The target is an ASCH domain-containing protein from Lewinellaceae.

Target sequence: MSKAASILPIPVKRESFDAILAGTKKEEYRAFSPFWISRLATVNDQGEIESLREYDIVRFRHGSSSNSRIMDVEFKKIVIEEYTDEPEDSEERYGFAIILGEVLQTENV

Starting binder: QSLAGLSPAERRARRRRDLRRYLPSLRRFLRREAAAGNGEALRIRADSAESGEEARRDLREDQ

Modelled complex:
Amino acid sequence: MSKAASILPIPVKRESFDAILAGTKKEEYRAFSPFWISRLATVNDQGEIESLREYDIVRFRHGSSSNSRIMDVEFKKIVIEEYTDEPEDSEERYGFAIILGEVLQTENV
Amino acid sequence: QSLAGLSPAERRARRRRDLRRYLPSLRRFLRREAAAGNGEALRIRADSAESGEEARRDLREDQ
């Protein structure tokens, strides 16, 4: 039984989209926020972070809905970054890094 | 409490307050990963201004 690819959709600015397409940017960063925790980590019934999620594809989108550029990129992994120049209790102390592989396909590029 | 009457700055502050409940959980998770030999789950950036600034810019610009 085949299973559909798991896709992480990410809206990005033009600069980031172009750099990832060109292969000069190999990672994408997001804040350690409830929105991204829900998409990048698993949380159990007790509110504890259990794991970092795995995906097959990162789907980057840039532009308006009618003419959006879309790029599917190989997902490699998610890691946590700790910024030790930030206070220990700061929301800016931690972030997510999404490690990217090869560009797999594009639409409207 | 309802967020309907809050400014963008007040909503960001509320999100920051709510987020602080996840920090101890994240640290427990990272300790478990390190103990299991999965140190790659964490990267330490003592002076990683570029990636940290990118994440912080997105937070501010997203409201």

All structures and binding effects here are predictions, not measurements, and may be mistaken.

## Trial 1

Arg16→Tyr, Leu23→Ile, Leu26→Trp and Ser51→Phe in the binder are together strongly disfavored by the calculation. No reliable binding pose emerges. In the incumbent, so far the starting design, Leu26 sits in the first helix against target Phe32, Ile49, Ile80 and Tyr94, where tryptophan may be too bulky. Tyrosine at 16 also cannot keep the salt bridge to target Glu91.

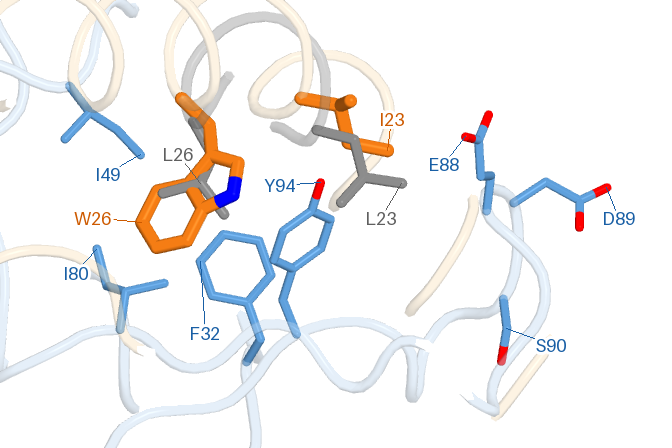
Leu26→Trp and Leu23→Ile near target Phe32, Ile49, Ile80 and Tyr94, with old side chains gray, new ones orange and target residues blue. These views use one predicted model apiece and draw its polar contacts as dashes; the discussion ignores those that don't recur across predictions.

## Trial 2

Leu19→Glu, Arg45→Pro and Asp58→Asn are expected to enhance affinity, and all three are carried forward. In the second helix, Asn58 trades a salt bridge with target Arg30 for hydrogen bonds to target Glu28 and the Tyr29 backbone, plausibly relieving repulsion from Glu28. The other two look less helpful: Pro45 in the loop loses arginine's salt bridge and backbone bonds, and Glu19 lies near the like-charged target Glu91.

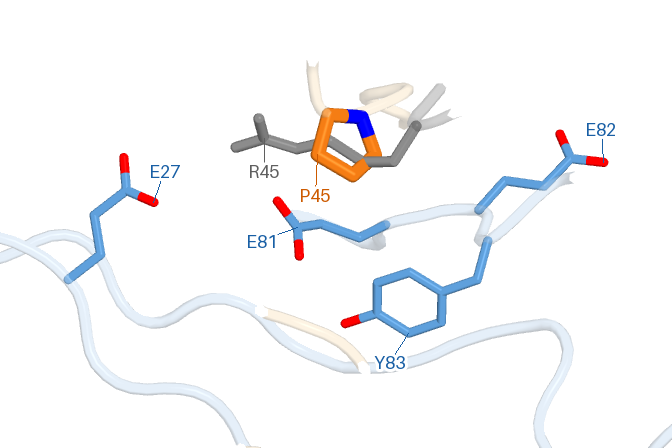
Arg45→Pro beside target Glu81, Glu82 and Tyr83.

## Trial 3

The calculation strongly disfavors Arg20→Ser, Leu26→Phe, Leu42→Phe and Arg43→Asn, finding no dependable pose. Both leucines contact target Ile80, so two new rings may crowd it. Removing the arginines also forfeits salt bridges to target Glu91, Glu27 and Glu81.

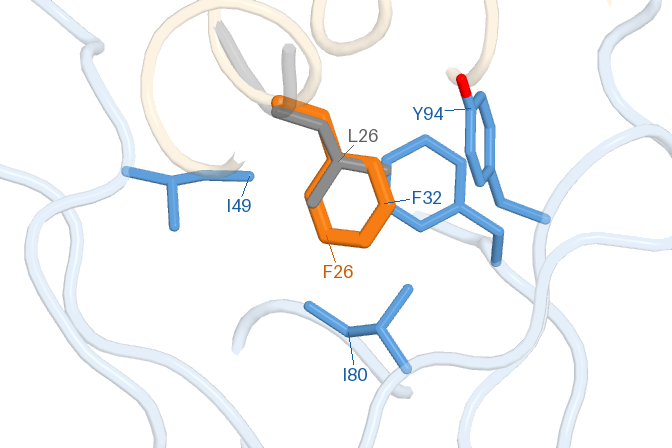
Leu26→Phe among target Phe32, Ile49, Ile80 and Tyr94.

## Trial 4

Ala13→Glu, Glu19→Leu, Ala41→Val and Pro45→Arg leave predicted affinity about level, so the incumbent stays. Leu19 regains target Phe32, Val41 reaches target Leu52, and Arg45 forms salt bridges with target Glu27 and Glu81. Glu13 makes no lasting contact. The added contacts do not explain the lack of gain.

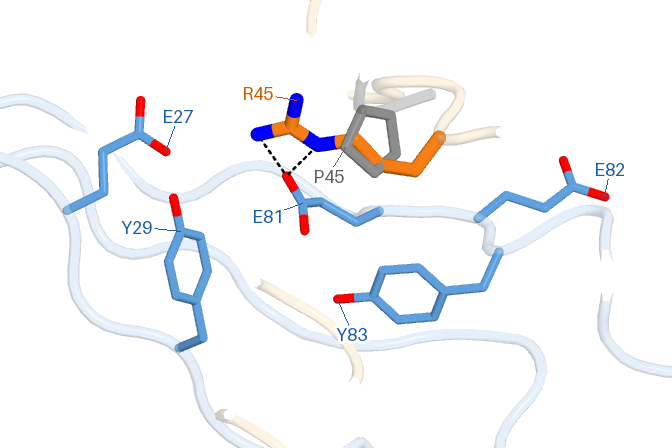
Pro45→Arg near target Glu27, Glu81 and Tyr83.

## Trial 5

Glu19→Leu, Leu23→Gln, Ser51→Ala and Gly52→Arg are favored by the calculation and form the new incumbent. Glycine only grazed target Tyr83, whereas Arg52 lies against it and pairs with target Asp85 and Glu86, a good match for this acidic loop. Gln23 keeps leucine's packing and adds a hydrogen bond to the target Ser90 backbone. Leu19 recovers target Phe32, while Ala51 gives up a hydrogen bond to target Glu81. No substitution can be credited alone.

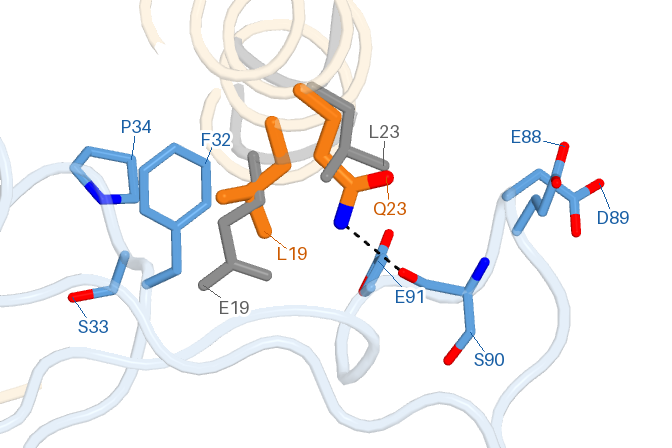
Leu23→Gln and Glu19→Leu near target Phe32, Ser90 and Glu91.

## Trial 6

A large drop in affinity is expected from Gln23→Asp, Arg43→Tyr, Ile44→Val and Arg52→Met. The model cannot place this binder with confidence. Losing two arginines that paired with target carboxylates, and adding an aspartate near an acidic target loop, probably spoils the charge match.

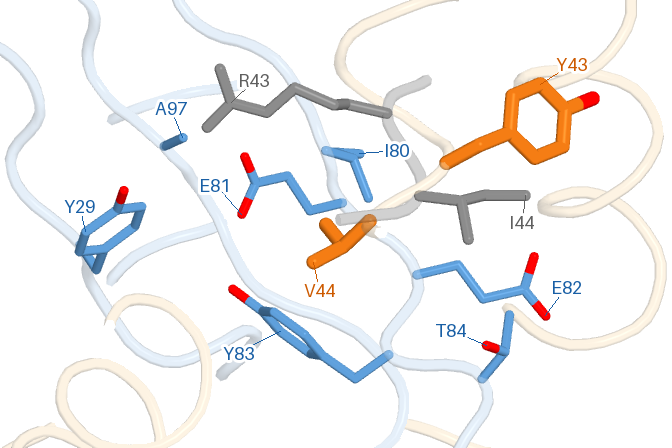
Arg43→Tyr and Ile44→Val along target Ile80, Glu81 and Glu82.

## Trial 7

Asp18→Tyr, Arg20→Glu and Phe29→Leu make little difference to the calculation and are not kept. Tyr18 extends from target Pro34 to Phe32 and Glu91, while position 20 has no steady contact either way. Leu29 loses target Ile49 but still covers Glu50, Ser51 and Leu52, suggesting that this position need not be aromatic.

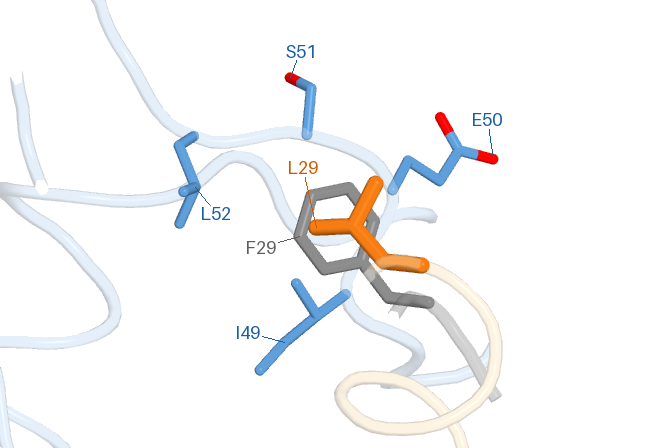
Phe29→Leu against target Ile49, Glu50, Ser51 and Leu52.

## Trial 8

Gln23→Met, Leu26→Glu, Ala55→Ile and Leu59→Ser are expected to reduce affinity sharply. Glu26 hydrogen-bonds to target Tyr94 but loses Ile49 and Ile80, and a charge in this hydrophobic patch is probably costly. Met23 loses the bond to target Ser90, and Ser59 scarcely reaches target Ala31. Ile55 packs more widely, without rescuing the set.

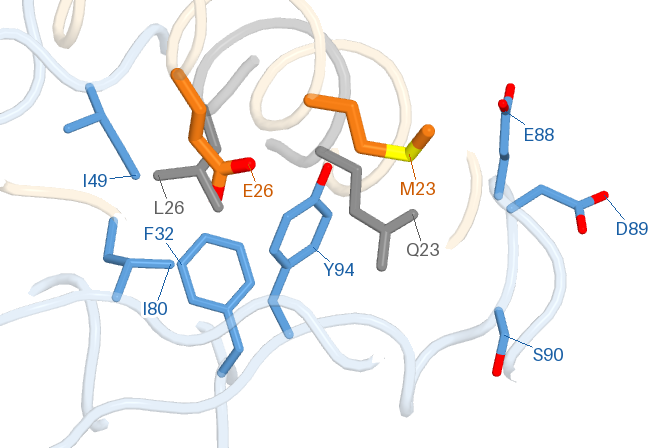
Gln23→Met and Leu26→Glu near target Phe32, Ile49, Ile80 and Tyr94.

## Trial 9

The combination of Arg15→Ile, Leu19→Val, Ala51→Tyr and Arg57→Gln is disfavored by the calculation. The shorter Val19 loses target Ser33 and Pro34. Tyr51 still touches only target Tyr29, and its bulk may shift the second helix, since binder Glu54 loses its salt bridge to target Arg30. Positions 15 and 57 remain peripheral.

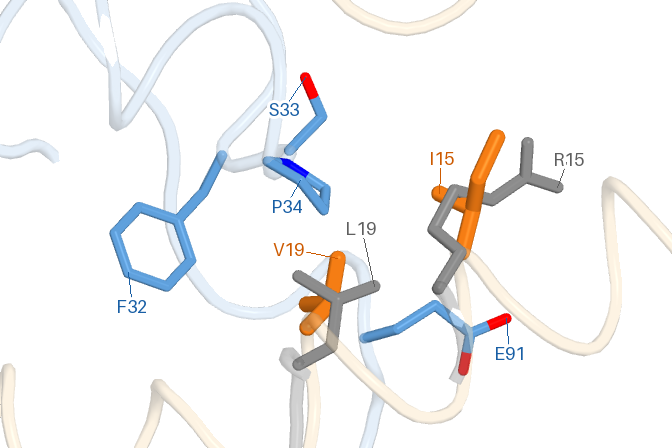
Leu19→Val and Arg15→Ile near target Phe32, Ser33 and Pro34.

## Trial 10

With Arg15→Lys, Tyr22→Asp, Gln23→Lys and Ala41→Leu, affinity is expected to fall. Tyr22 covered target Phe32, Ile37 and Val43, a nonpolar surface that the small, charged aspartate abandons. Lys23 keeps the bond to target Ser90 but also loses Phe32. Leu41's new contact with target Leu52 apparently does not compensate.

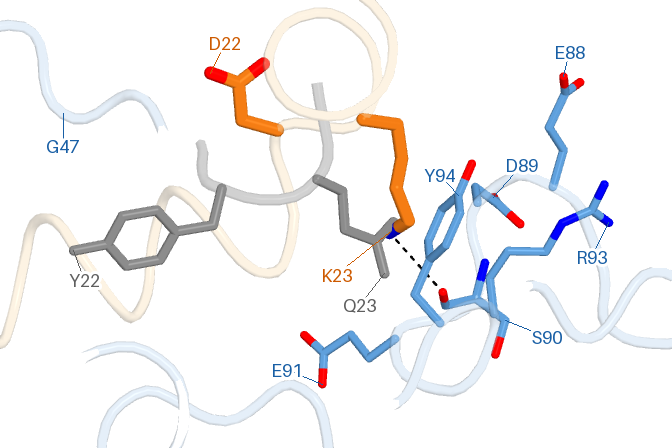
Gln23→Lys and Tyr22→Asp with target Gly47, Ser90 and Tyr94.

## Trial 11

Leu42→Ala, Arg56→Leu and Glu61→Lys are heavily disfavored by the calculation. Ala42 is too short to pack properly on target Ile80, and Leu56 still touches target Glu92 but cannot form a salt bridge. Either loss could matter, whereas position 61 only brushes the target before and after.

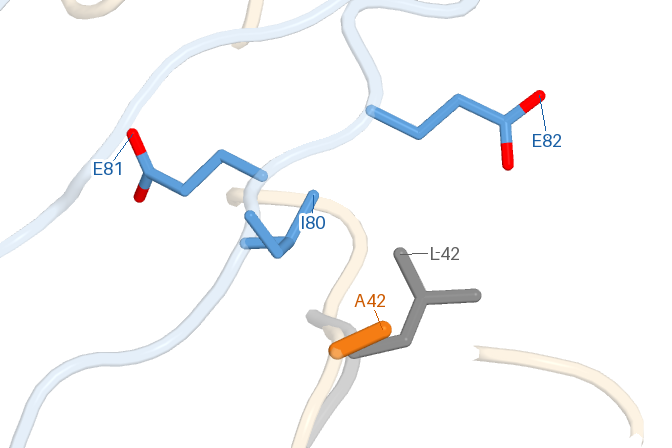
Leu42→Ala beside target Ile80, Glu81 and Glu82.

## Trial 12

Tyr22→Leu, Ala41→Gly and Arg43→Phe should greatly reduce predicted affinity. In the incumbent, Ala41 and Arg43 pair backbone to backbone with the target strand at Ile80 and Glu82. Those bonds disappear, and binder Leu42 pairs with target Ile80 instead, suggesting that the loop slips out of register. Phe43 also lacks arginine's salt bridges, and Leu22 falls short of target Val43.

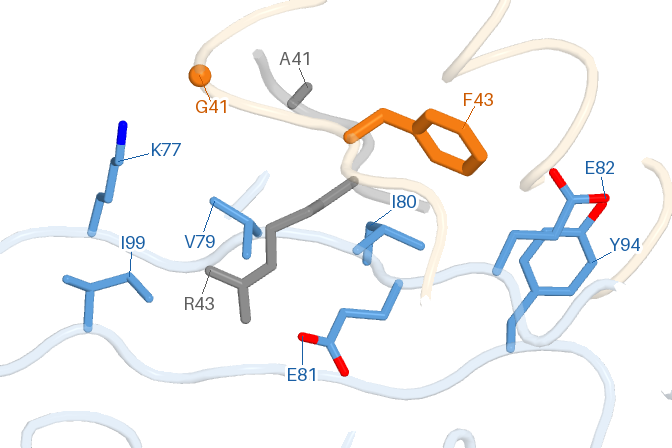
Arg43→Phe and Ala41→Gly along target Lys77, Ile80 and Glu82.

## Trial 13

The calculation disfavors Arg21→Phe, Ala51→Met and Arg52→Gly. Without a side chain, position 52 loses its salt bridges to target Asp85 and Glu86, a likely cost. Met51 contacts target Tyr29 as alanine did, and Phe21 adds only a contact with target Gly47.

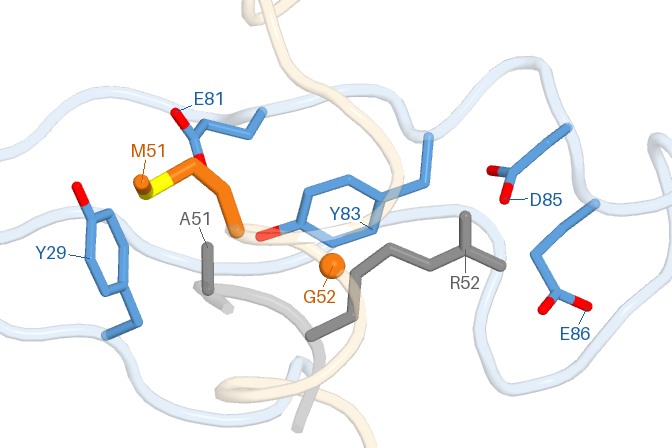
Ala51→Met and Arg52→Gly near target Tyr29, Tyr83, Asp85 and Glu86.

## Trial 14

Arg15→Val, Leu42→Phe and Arg52→Met are expected to reduce affinity substantially. Met52 keeps the packing on target Tyr83 but forms no salt bridges, hinting that charge matters here. Phe42 touches target Glu82 as well as Ile80, and Val15 stays marginal. The contacts do not fully account for so large a drop.

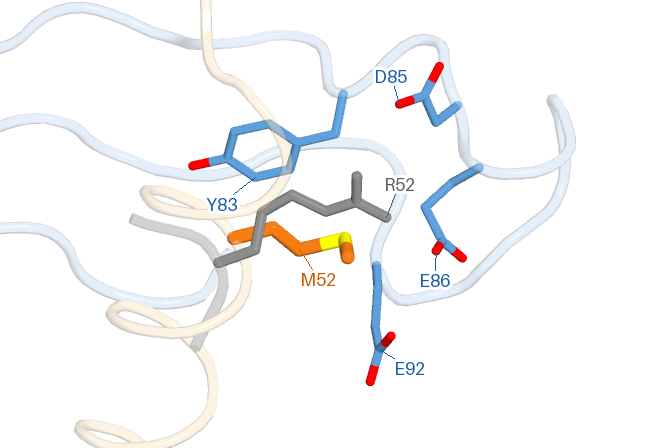
Arg52→Met near target Tyr83, Asp85 and Glu86.

## Trial 15

Pro45→Arg, Ala51→Met and Arg52→Gly come out disfavored by the calculation. Arg45 restores a salt bridge to target Glu81 and backbone bonds to Glu82 and Thr84, but Gly52 has no stable contact. The outcome resembles trial 13, pointing to the shared substitutions at 51 and 52 without separating them.

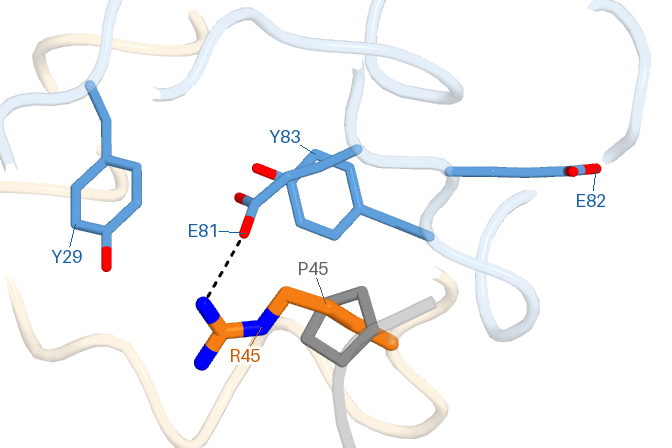
Pro45→Arg beside target Glu81, Glu82 and Tyr83.

## Trial 16

For Arg27→Asn, Phe29→Pro, Glu54→Arg and Glu61→Leu, the expected loss of affinity is large. No convincing pose is found. Proline probably disrupts the first helix, and Arg54 puts a positive charge where glutamate paired with target Lys25 and Arg30.

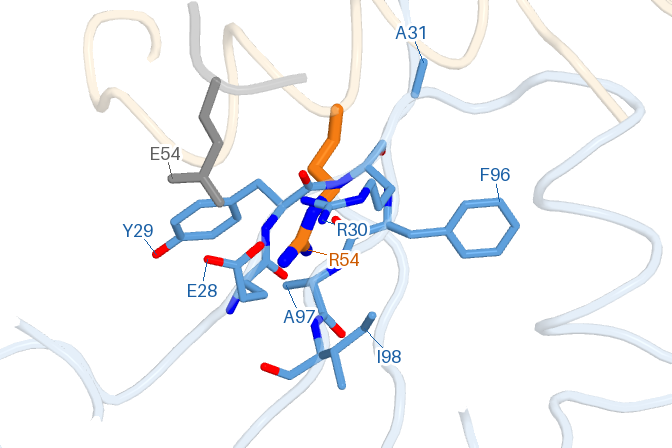
Glu54→Arg, overlaid on the incumbent's pose, near target Glu28, Tyr29 and Arg30.

## Trial 17

Leu26→Ile, Arg28→Tyr, Leu30→Glu and Glu54→Tyr are strongly disfavored by the calculation. Ile26 retains only target Tyr94, so side-chain shape may matter as well as hydrophobicity. Glu30 loses target Ile80. The tyrosines pack against the target but sacrifice salt bridges, to target Glu48 from position 28 and to target Lys25 and Arg30 from position 54.

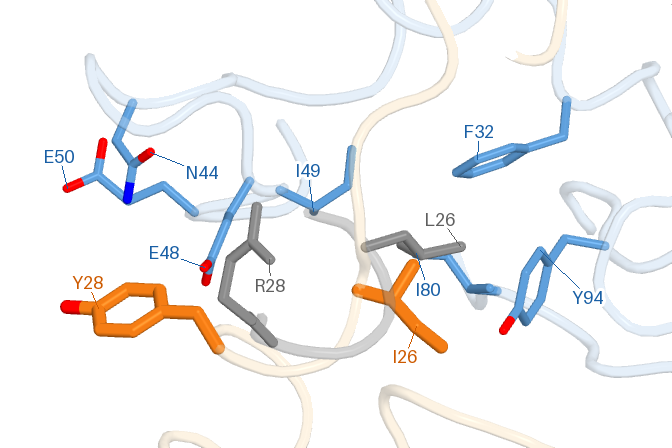
Leu26→Ile and Arg28→Tyr near target Phe32, Glu48, Ile49 and Tyr94.

## Trial 18

Much lower affinity is expected with Arg27→Val, Arg32→Phe and Arg56→Val. Val27 still touches target Tyr94, but Phe32 in the binder loses arginine's hydrogen bond to the target Ile49 backbone, and Val56 hardly reaches target Glu92. Removing three positive charges probably suits this acidic surface poorly.

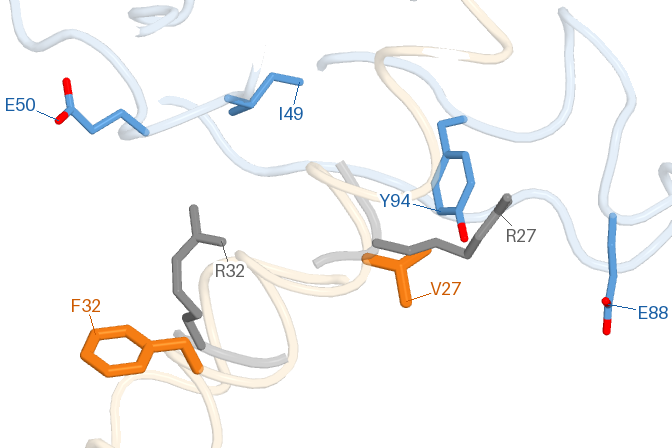
Arg27→Val and Arg32→Phe near target Ile49, Glu50 and Tyr94.

## Trial 19

The calculation weighs heavily against Leu26→Ser, Ala51→Gly and Glu54→Gln, and yields no trustworthy pose. Serine is probably too small and polar for the patch around target Phe32 and Ile80. Glycine may loosen the second helix, and neutral Gln54 cannot form salt bridges with target Lys25 and Arg30.

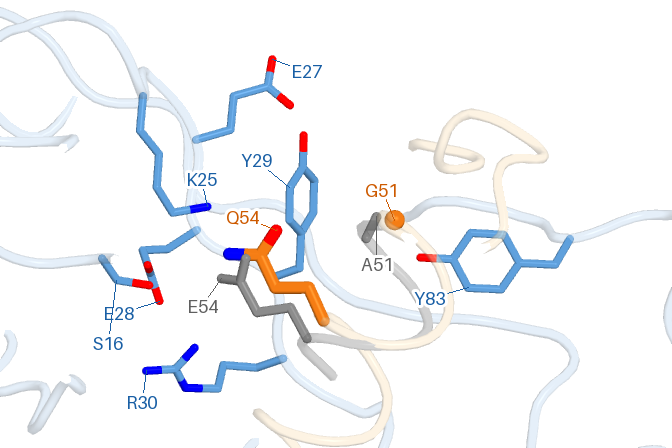
Glu54→Gln and Ala51→Gly, overlaid on the incumbent's pose, near target Lys25, Tyr29 and Arg30.

## The resulting design

The best design is that of trial 5, strongly favored over the start and with a confidently predicted interface. It carries Leu23→Gln, Arg45→Pro, Ser51→Ala, Gly52→Arg and Asp58→Asn, with Leu19 restored.

Final binder: QSLAGLSPAERRARRRRDLRRYQPSLRRFLRREAAAGNGEALRIPADSAEAREEARRNLREDQ

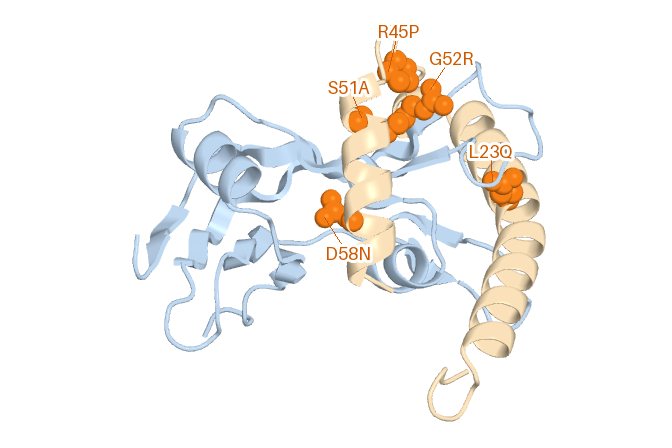
The final complex, with the target pale blue, the binder pale orange and side chains that differ from the start as orange spheres.

Because substitutions always came in groups, preferences at single positions are inferences. The predictions favor a binder that covers target Phe32, Ile49, Ile80 and Tyr94 with Leu26, supported by Leu19, Tyr22, Leu30 and Leu42. Every set replacing Leu26 fares much worse, while position 29 appears to accept phenylalanine or leucine. Binder Ala41 and Arg43 hold the backbone pairing with the target strand, and Gln23 adds a hydrogen bond to target Ser90.

Around this core, the predictions favor matched charges: binder Arg43 for target Glu27 and Glu81, Arg52 for target Asp85 and Glu86, Arg56 for target Glu92, and Glu54 for target Lys25 and Arg30. Alanine at 51 and neutral asparagine at 58 appear suitable. The changes to avoid are charged or differently shaped residues at the center of the hydrophobic patch, proline within the first helix, and trading these salt bridges for packing alone.